The target is a DUF4224 domain-containing protein from Acidobacteriota.

Target sequence: MPSELTEKKWAVLSERGCEARNLTHEDARYLVHKLGGEGRHGLCIVRNEVAERLTGPVVPADAPSVAAR

Starting nanobody, numbered sequentially along the chain: QVQLQESGGGLVQTGGSLRLSCKASGRTSSLHYMAWSRQAPGKQREFVASIIVGGTSTYYSGSVKGRFTVSRDNAKETVYLQMNDLKPEDSAVYYCAASTDSRGYDDLENYDYWGRGTQVTVSS

Modelled complex:
């Protein structure tokens, strides 16, 4: 279904903060399942902007060149 | 524990296309992302594209967005980079990378496994 769920608007959080962002909801669900099997806890799926509020600034979705250093 | 082998590089004219492949082998169940990077002589290594293992979410640098497409065949443990509308500036050694950290999707410092690279040369 075309919806915000198929857009890359989702992030996964864990006990260590933001695990990944800019995911489709389906990929976020898959990542939660995989991280849970690897021993992460406190896992949840949130919108990208919520993850930014909780864990700090994020890079823009299309701009990986702003990453560290 | 993970080996990466690139193939598909070569010489192509400006405006042409190439498709790179990277086969992952070994303990691949722990991988979260596979990526492509490139390095031209005298320049720093540059992120090109990445894809989540087991899914469809992809990430691109601004310099290649709209021209390059990353994809993955999960059954074959192979990631591809379709490169269209190639320019001389795209000439570089292209490296495949893989990360066991979910936080590595667009940051090359989080990638632990690297291939030996394949040369792409775009002539004028």
């Amino acid at each position: 279904m075309p919806s915000e769920l198929t857009e890359k608007k989702w992030a996964v959080l864990s006990e260590r903060g933001c695990e990944a962002r800019n995911l489709t909801h389906e990929d976020a669900r898959y990542l939660v399942h995989k991280l849970g099997g690897e021993g992460r806890h406190g896992l949840c799926i949130v919108r990208n902007e919520v993850a930014e509020r909780l864990t700090g600034p994020v890079v823009p979705a299309d701009a990986p060149s702003v990453a560290a250093r | 524990q993970v080996q990466l082998q690139e193939s598909g590089g070569g010489l192509v004219q400006t405006g042409g296309s190439l498709r790179l492949s990277c086969k992952a082998s070994g303990r691949t169940s722990s991988l979260h992302y596979m990526a492509w990077s490139r390095q031209a002589p005298g320049k720093q290594r540059e992120f090109v594209a990445s894809i989540i293992v087991g899914g469809t979410s992809t990430y691109y640098s601004g310099s290649v967005k709209g021209r390059f497409t990353v994809s993955r065949d999960n059954a074959k443990e192979t990631v591809y980079l379709q490169m269209n509308d190639l320019k001389p500036e795209d000439s570089a050694v292209y490296y495949c990378a893989a990360s066991t950290d979910s936080r590595g999707y667009d940051d090359l410092e989080n990638y632990d496994y690297w291939g030996r690279g394949t040369q792409v040369t775009v002539s004028s």

All structures and changes in binding described here are computed, and none has been measured.

The first variant puts isoleucine in place of the binder's Leu31 and leucine in place of His32, both in CDR1, and threonine in place of Ser57 in CDR2. On the target, Leu31 hydrogen-bonds through its backbone to Lys34, His32 lies against Lys34 and Leu35 and bonds to Glu38, and Ser57 contacts Leu23, Thr24 and Asp27. The modelled interface deteriorates. No reliable pose emerges, so the mutations cannot be told apart, and the starting design remains the template.

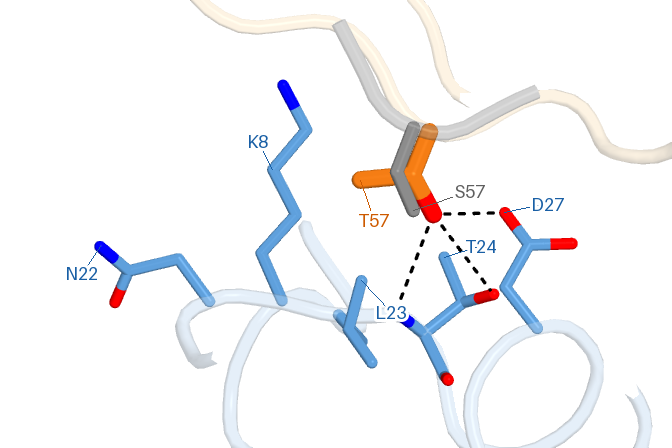
Threonine in place of Ser57 near target Leu23, Thr24 and Asp27, with the old side chain gray, the new one orange and target residues blue. Dashes in these pictures mark polar contacts in a single prediction; the text follows the consensus of the predictions, so the two can differ.

Next comes glutamate in place of Arg103 in CDR3. The arginine rests against target Arg16, despite their like charges, and against Glu19, with which it shares a backbone hydrogen bond. The variant is predicted to bind more weakly and cannot be placed with confidence. Glutamate might complement Arg16, but it would also bring negative charge close to Glu19.

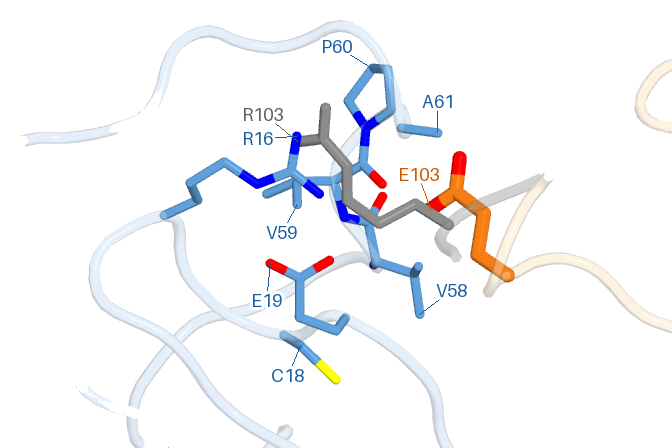
Glutamate in place of Arg103, with target Arg16, Cys18 and Glu19.

Tyrosine in place of the same Arg103 is combined with lysine in place of Ile52, a CDR2 residue that only grazes target Leu23 and Asp27. Predicted binding weakens. With no dependable pose, the cause could lie at either position.

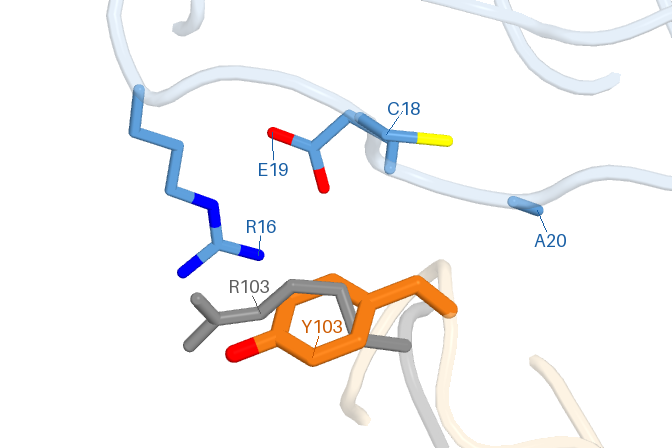
Tyrosine in place of Arg103, overlaid on the template's pose beside target Arg16 and Glu19.

Another variant has tyrosine in place of His32, which contacts target Lys34, Leu35 and Glu38, and leucine in place of the lightly engaged Ile52. The modelled interface improves greatly, and this becomes the template. Tyr32 keeps the hydrogen bond to Glu38 and packs along the target helix at Leu31, Lys34, Leu35 and Glu38, while Leu52 settles against target Asp27 and Tyr30. The binder also gains hydrogen bonds from the Val53 backbone to Tyr30 and from Thr56 to Asp27, though its Ser102 stops packing against target Leu31. Fuller coverage of the helix probably explains the gain, which cannot be divided between the mutations.

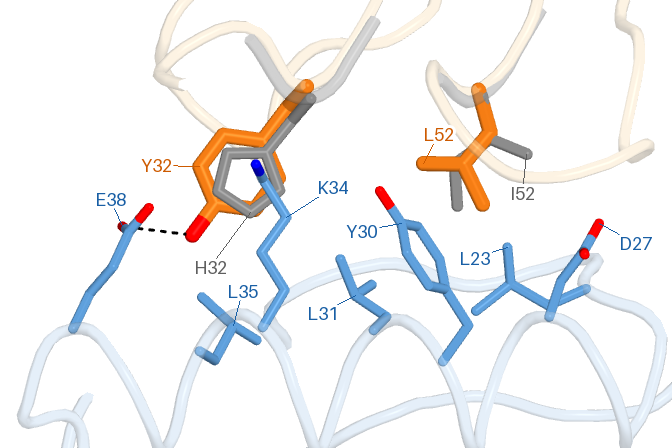
Tyrosine in place of His32 and leucine in place of Ile52, with target Asp27, Tyr30, Leu31, Lys34, Leu35 and Glu38.

Leucine in place of Tyr32 is then tried with isoleucine in place of Ser57 and glycine in place of Arg103. The original residues engage, respectively, the target helix around Lys34, Asp27, and the loop bearing Arg16 and Glu19. This variant is predicted to bind far more weakly. Its pose is uncertain, but disturbing all three patches together is a plausible cause.

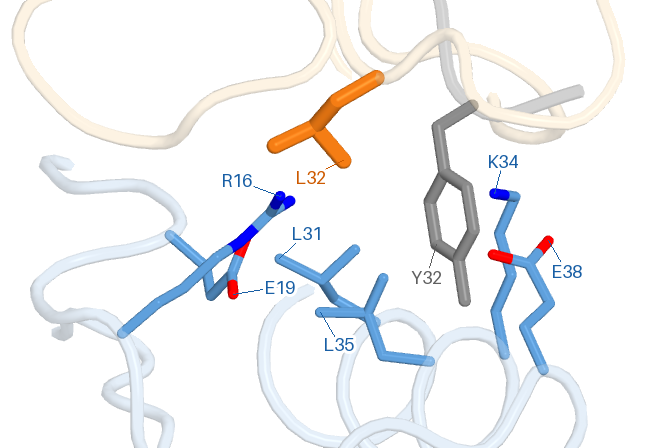
Leucine in place of Tyr32, with target Leu31, Lys34, Leu35 and Glu38.

Threonine in place of the helix-bound Tyr32 accompanies lysine in place of Gly55, which brushes target Asp27 and Tyr30, and tyrosine in place of Asp106, which has no lasting contact. The modelled interface deteriorates sharply, leaving no trustworthy pose. Threonine is probably too short to span the surface that tyrosine covers, although the other mutations may contribute.

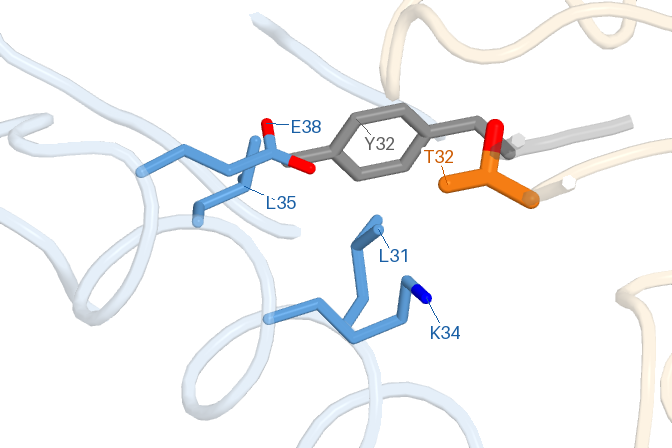
Threonine in place of Tyr32, beside target Leu31, Lys34, Leu35 and Glu38.

The next variant carries isoleucine in place of the binder's Leu31, serine in place of Val53 and valine in place of Ser102. The first two residues make backbone hydrogen bonds to target Lys34 and Tyr30, respectively, and Ser102 bonds to Glu19. Weaker binding is predicted. Ile31 retains its bond, but Ser53 has no stable contact, and Val102 packs against target Glu19 and Leu31 without hydrogen bonding. The added nonpolar contact apparently does not repay the lost polar ones.

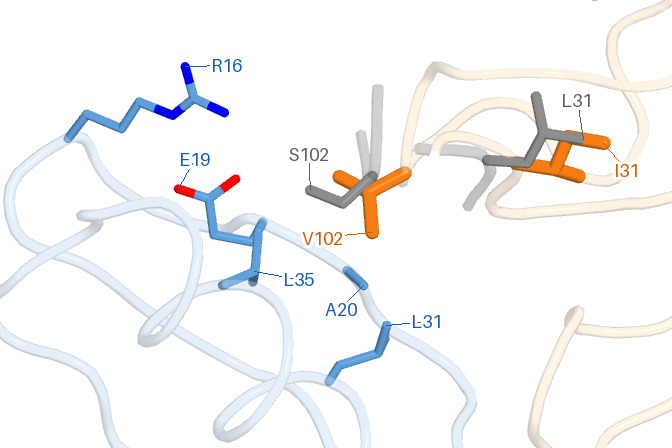
Valine in place of Ser102 and isoleucine in place of binder Leu31, with target Glu19, Leu31 and Leu35.

Proline in place of the binder's Leu31 is combined with leucine in place of Asp101 and glutamine in place of Arg103. In the template, Leu31 bonds to target Lys34, Asp101 forms a salt bridge with Arg16, and Arg103 lies against Arg16 and Glu19. Predicted binding falls steeply. Pro31 hardly reaches Lys34, and the binder's Ser29 also loses its backbone bond to that lysine. Leu101 only skims target Ala61, while Gln103 packs against Glu19 and Val58 without the backbone bond. Polar anchors thus disappear from both CDR1 and CDR3, which likely accounts for the size of the loss.

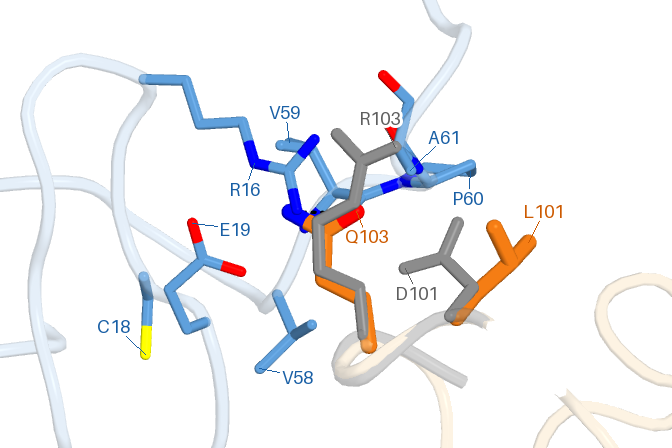
Glutamine in place of Arg103 and leucine in place of Asp101, with target Arg16, Glu19, Val58 and Ala61.

In CDR2, histidine goes in place of Leu52, which packs against target Asp27 and Tyr30, and serine in place of Gly55, which lightly touches the same pair. The variant is predicted to bind much more weakly and has no reliable pose. A polar ring may fit poorly where leucine sits, or position 55 may lack room for a side chain.

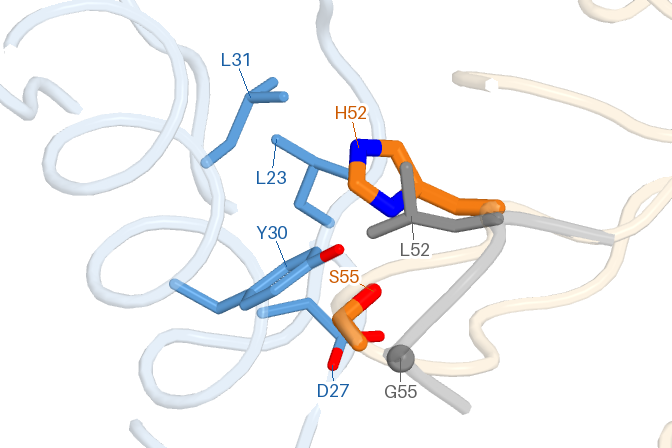
Histidine in place of Leu52 and serine in place of Gly55, overlaid on the template's pose near target Asp27 and Tyr30.

Histidine in place of Tyr33, aspartate in place of Ser57 and glutamate in place of Asp106 are tested together. Tyr33 grazes target Ala20, Ser57 hydrogen-bonds to Asp27, and Asp106 makes no persistent contact. The modelled interface deteriorates severely. Repulsion between the new aspartate and target Asp27 is a reasonable suspect, but there is no dependable pose to support it.

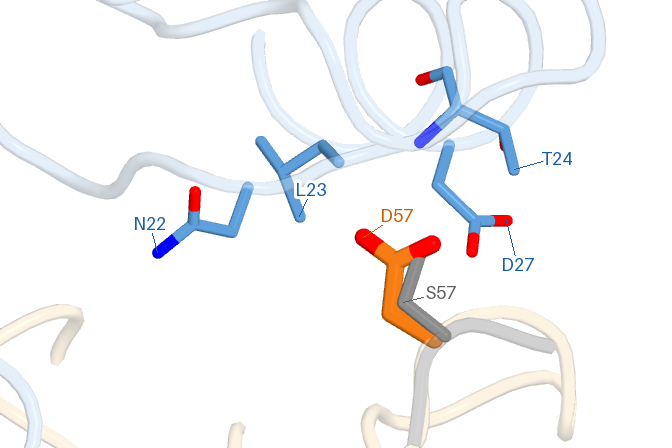
Aspartate in place of Ser57, overlaid on the template's pose beside target Thr24 and Asp27.

Leucine in place of Tyr32 returns, now with serine in place of Thr56. The tyrosine spans the target helix from Leu31 to Glu38, and the threonine hydrogen-bonds to Asp27. Much weaker binding is predicted. Ser56 preserves the bonds to Asp27, whereas Leu32 packs only against Lys34 and the binder's Leu31 loses its backbone bond there. This points to position 32 as the likelier cause.

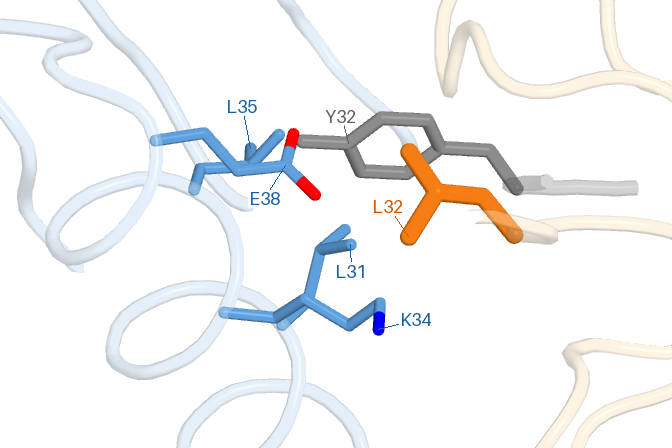
Leucine in place of Tyr32, near target Lys34 and Glu38.

A further variant has leucine in place of Ser29, phenylalanine in place of Tyr33 and asparagine in place of Arg103. Ser29 bonds through its backbone to target Lys34, Tyr33 brushes Ala20, and Arg103 contacts Arg16 and Glu19. The modelled interface deteriorates. The pose shifts, and although the backbone bonds at positions 29 and 103 survive, Phe33 makes no regular contact and Asn103 lacks the arginine's packing. The shorter side chain at 103 may be partly responsible.

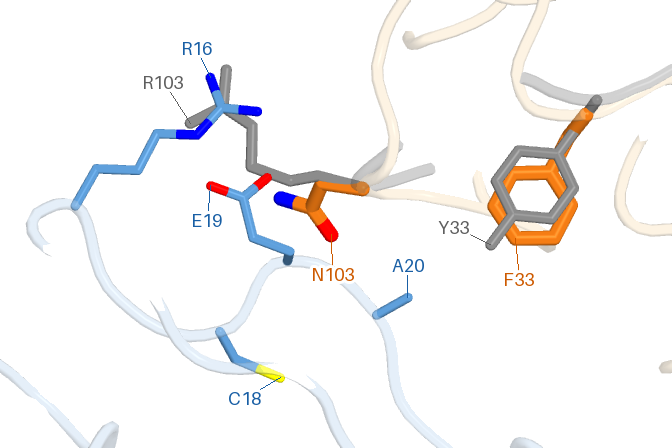
Asparagine in place of Arg103 and phenylalanine in place of Tyr33, with target Arg16, Glu19 and Ala20.

Leucine in place of Tyr32 is then examined alone, at the site bordered by target Leu31, Lys34, Leu35 and Glu38. The variant is predicted to bind far more weakly. Leu32 reaches only Lys34, and the neighboring backbone bond from the binder's Leu31 is again lost, outweighing new packing elsewhere. Hydrophobicity alone seems insufficient here, since leucine has neither the ring's reach nor a hydroxyl for Glu38.

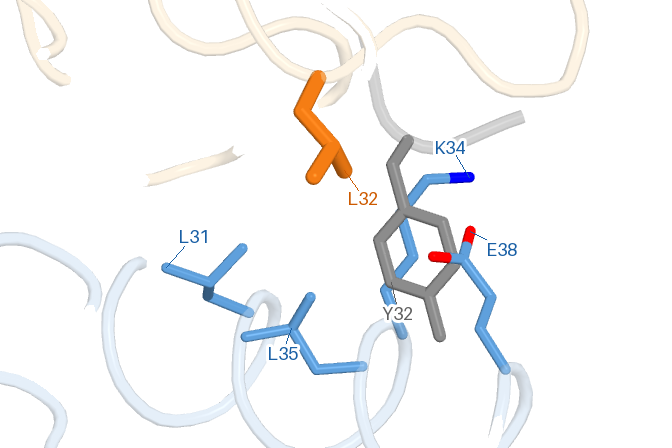
Leucine in place of Tyr32, facing target Leu31, Lys34, Leu35 and Glu38.

Threonine in place of Ser57, which hydrogen-bonds to target Asp27, is also tested alone. Tighter binding is predicted, and the variant becomes the template. Thr57 keeps the bonds to Asp27 and adds packing against target Leu23, while the binder's Tyr105 gains contact with Ala20. Threonine probably suits the site because it retains a hydroxyl and adds a methyl group. The loss in the first variant therefore likely arose from its other mutations or its different background.

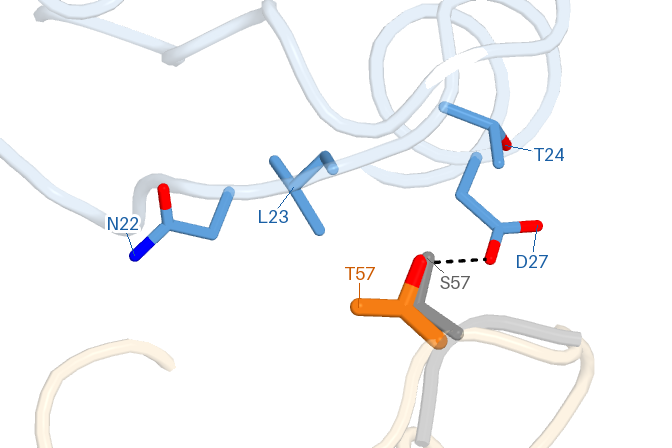
Threonine in place of Ser57, with target Leu23, Thr24 and Asp27.

The following variant has proline in place of Ser30, serine in place of Thr56 and lysine in place of Asn110. Ser30 skims target Lys34, Thr56 makes a backbone bond to Asp27, and Asn110 has no consistent contact. The modelled interface improves, and all three mutations enter the template. Their own contacts are unchanged, though the binder's Tyr105 gains a hydrogen bond to target Arg21. Proline might stiffen CDR1, but the contacts do not reveal which mutation helps.

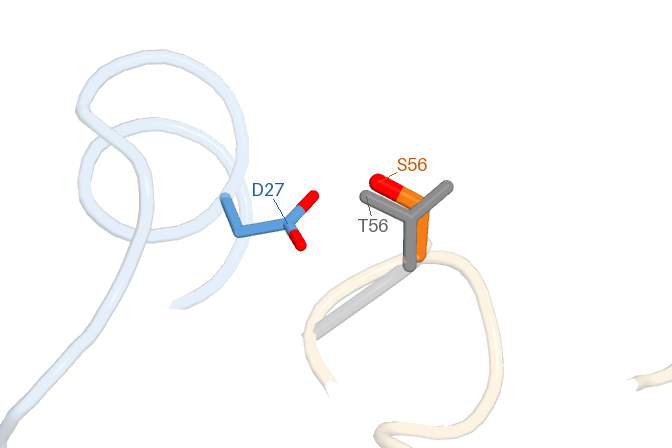
Serine in place of Thr56, beside target Asp27.

On this template, leucine is again put in place of Tyr32, which still covers the target helix and bonds to Glu38. Predicted binding drops sharply. Leu32 now packs against target Leu31 as well as Lys34, but misses Leu35 and Glu38. The need for tyrosine's reach and hydroxyl appears to persist in this background.

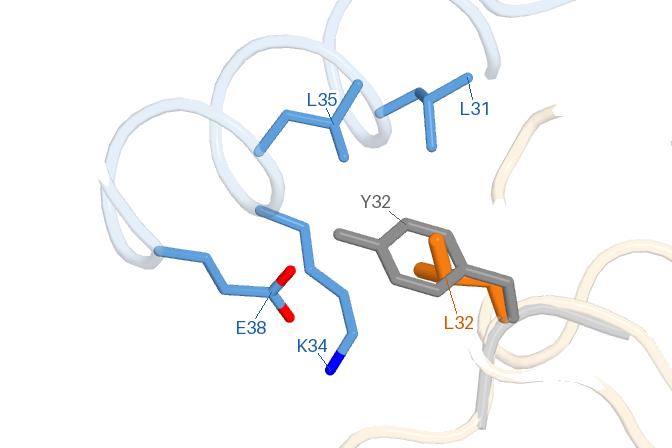
Leucine in place of Tyr32, with target Leu31, Lys34, Leu35 and Glu38.

Lysine goes in place of Leu52, whose side chain rests on target Asp27 and Tyr30. The modelled interface deteriorates greatly, and no credible pose is found. Although lysine could in principle pair with Asp27, the site seems to prefer nonpolar packing, consistent with the earlier variants carrying lysine or histidine here.

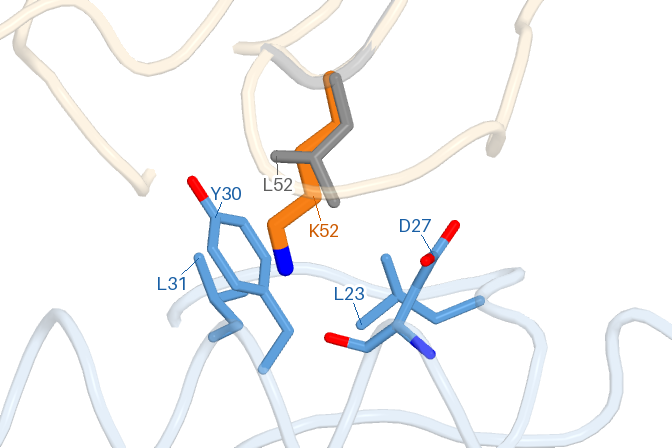
Lysine in place of Leu52, overlaid on the template's pose near target Asp27 and Tyr30.

Glycine is put in place of Arg103, which packs against target Arg16 and Glu19. The variant is predicted to bind much more weakly. The backbone bond to Glu19 remains, but the side-chain packing disappears, along with the salt bridge from binder Asp101 to Arg16 and the bond from binder Tyr105 to Arg21. The arginine may therefore help hold CDR3 in position, a benefit that would outweigh the nearby like charge.

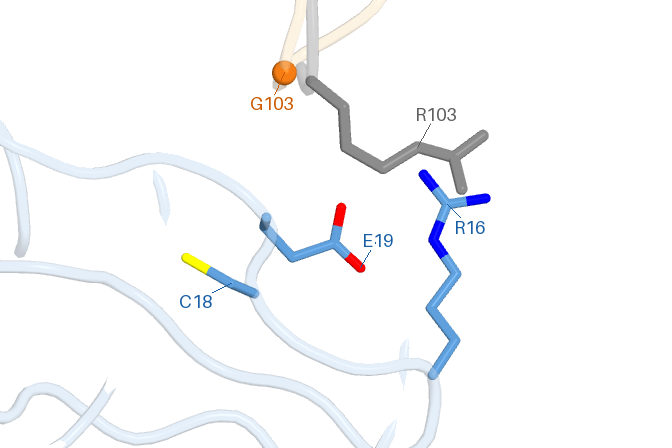
Glycine in place of Arg103, with target Arg16, Cys18 and Glu19.

The best design is thus the last template, carrying Pro30, Tyr32, Leu52, Ser56, Thr57 and Lys110. It has a confidently modelled interface and is predicted to bind far more tightly than the starting nanobody.

Final sequence: QVQLQESGGGLVQTGGSLRLSCKASGRTSPLYYMAWSRQAPGKQREFVASILVGGSTTYYSGSVKGRFTVSRDNAKETVYLQMNDLKPEDSAVYYCAASTDSRGYDDLEKYDYWGRGTQVTVSS

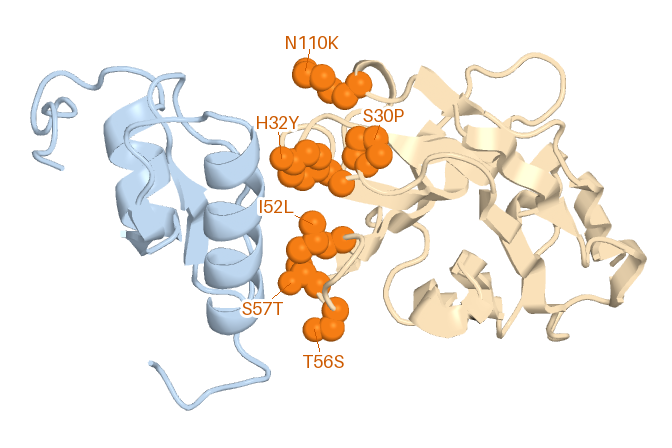
The final complex, with the target pale blue, the binder pale orange and the side chains that differ from the start as orange spheres.

The predictions favor a binder that covers the target helix from Asp27 to Glu38 while holding the adjacent loop from Arg16 to Thr24. Along the helix, they favor tyrosine at binder position 32, for broad packing and a bond to Glu38, and nonpolar leucine at 52 against Asp27 and Tyr30. Position 57 does best with threonine, which bonds to Asp27 and packs against Leu23. The backbones of binder residues 29, 31, 53 and 56 supply further hydrogen bonds.

At the loop, the favored design keeps the binder's Arg103 against target Arg16 and Glu19, with Asp101 paired to Arg16, Ser102 to Glu19 and Tyr105 to Arg21. The predictions argue most clearly against leucine at 32, lysine at 52, and glycine or glutamate at 103. More tentatively, because these changes were tested only in combination, they discourage proline at 31, aspartate at 57, and nonpolar replacements for Asp101 or Ser102.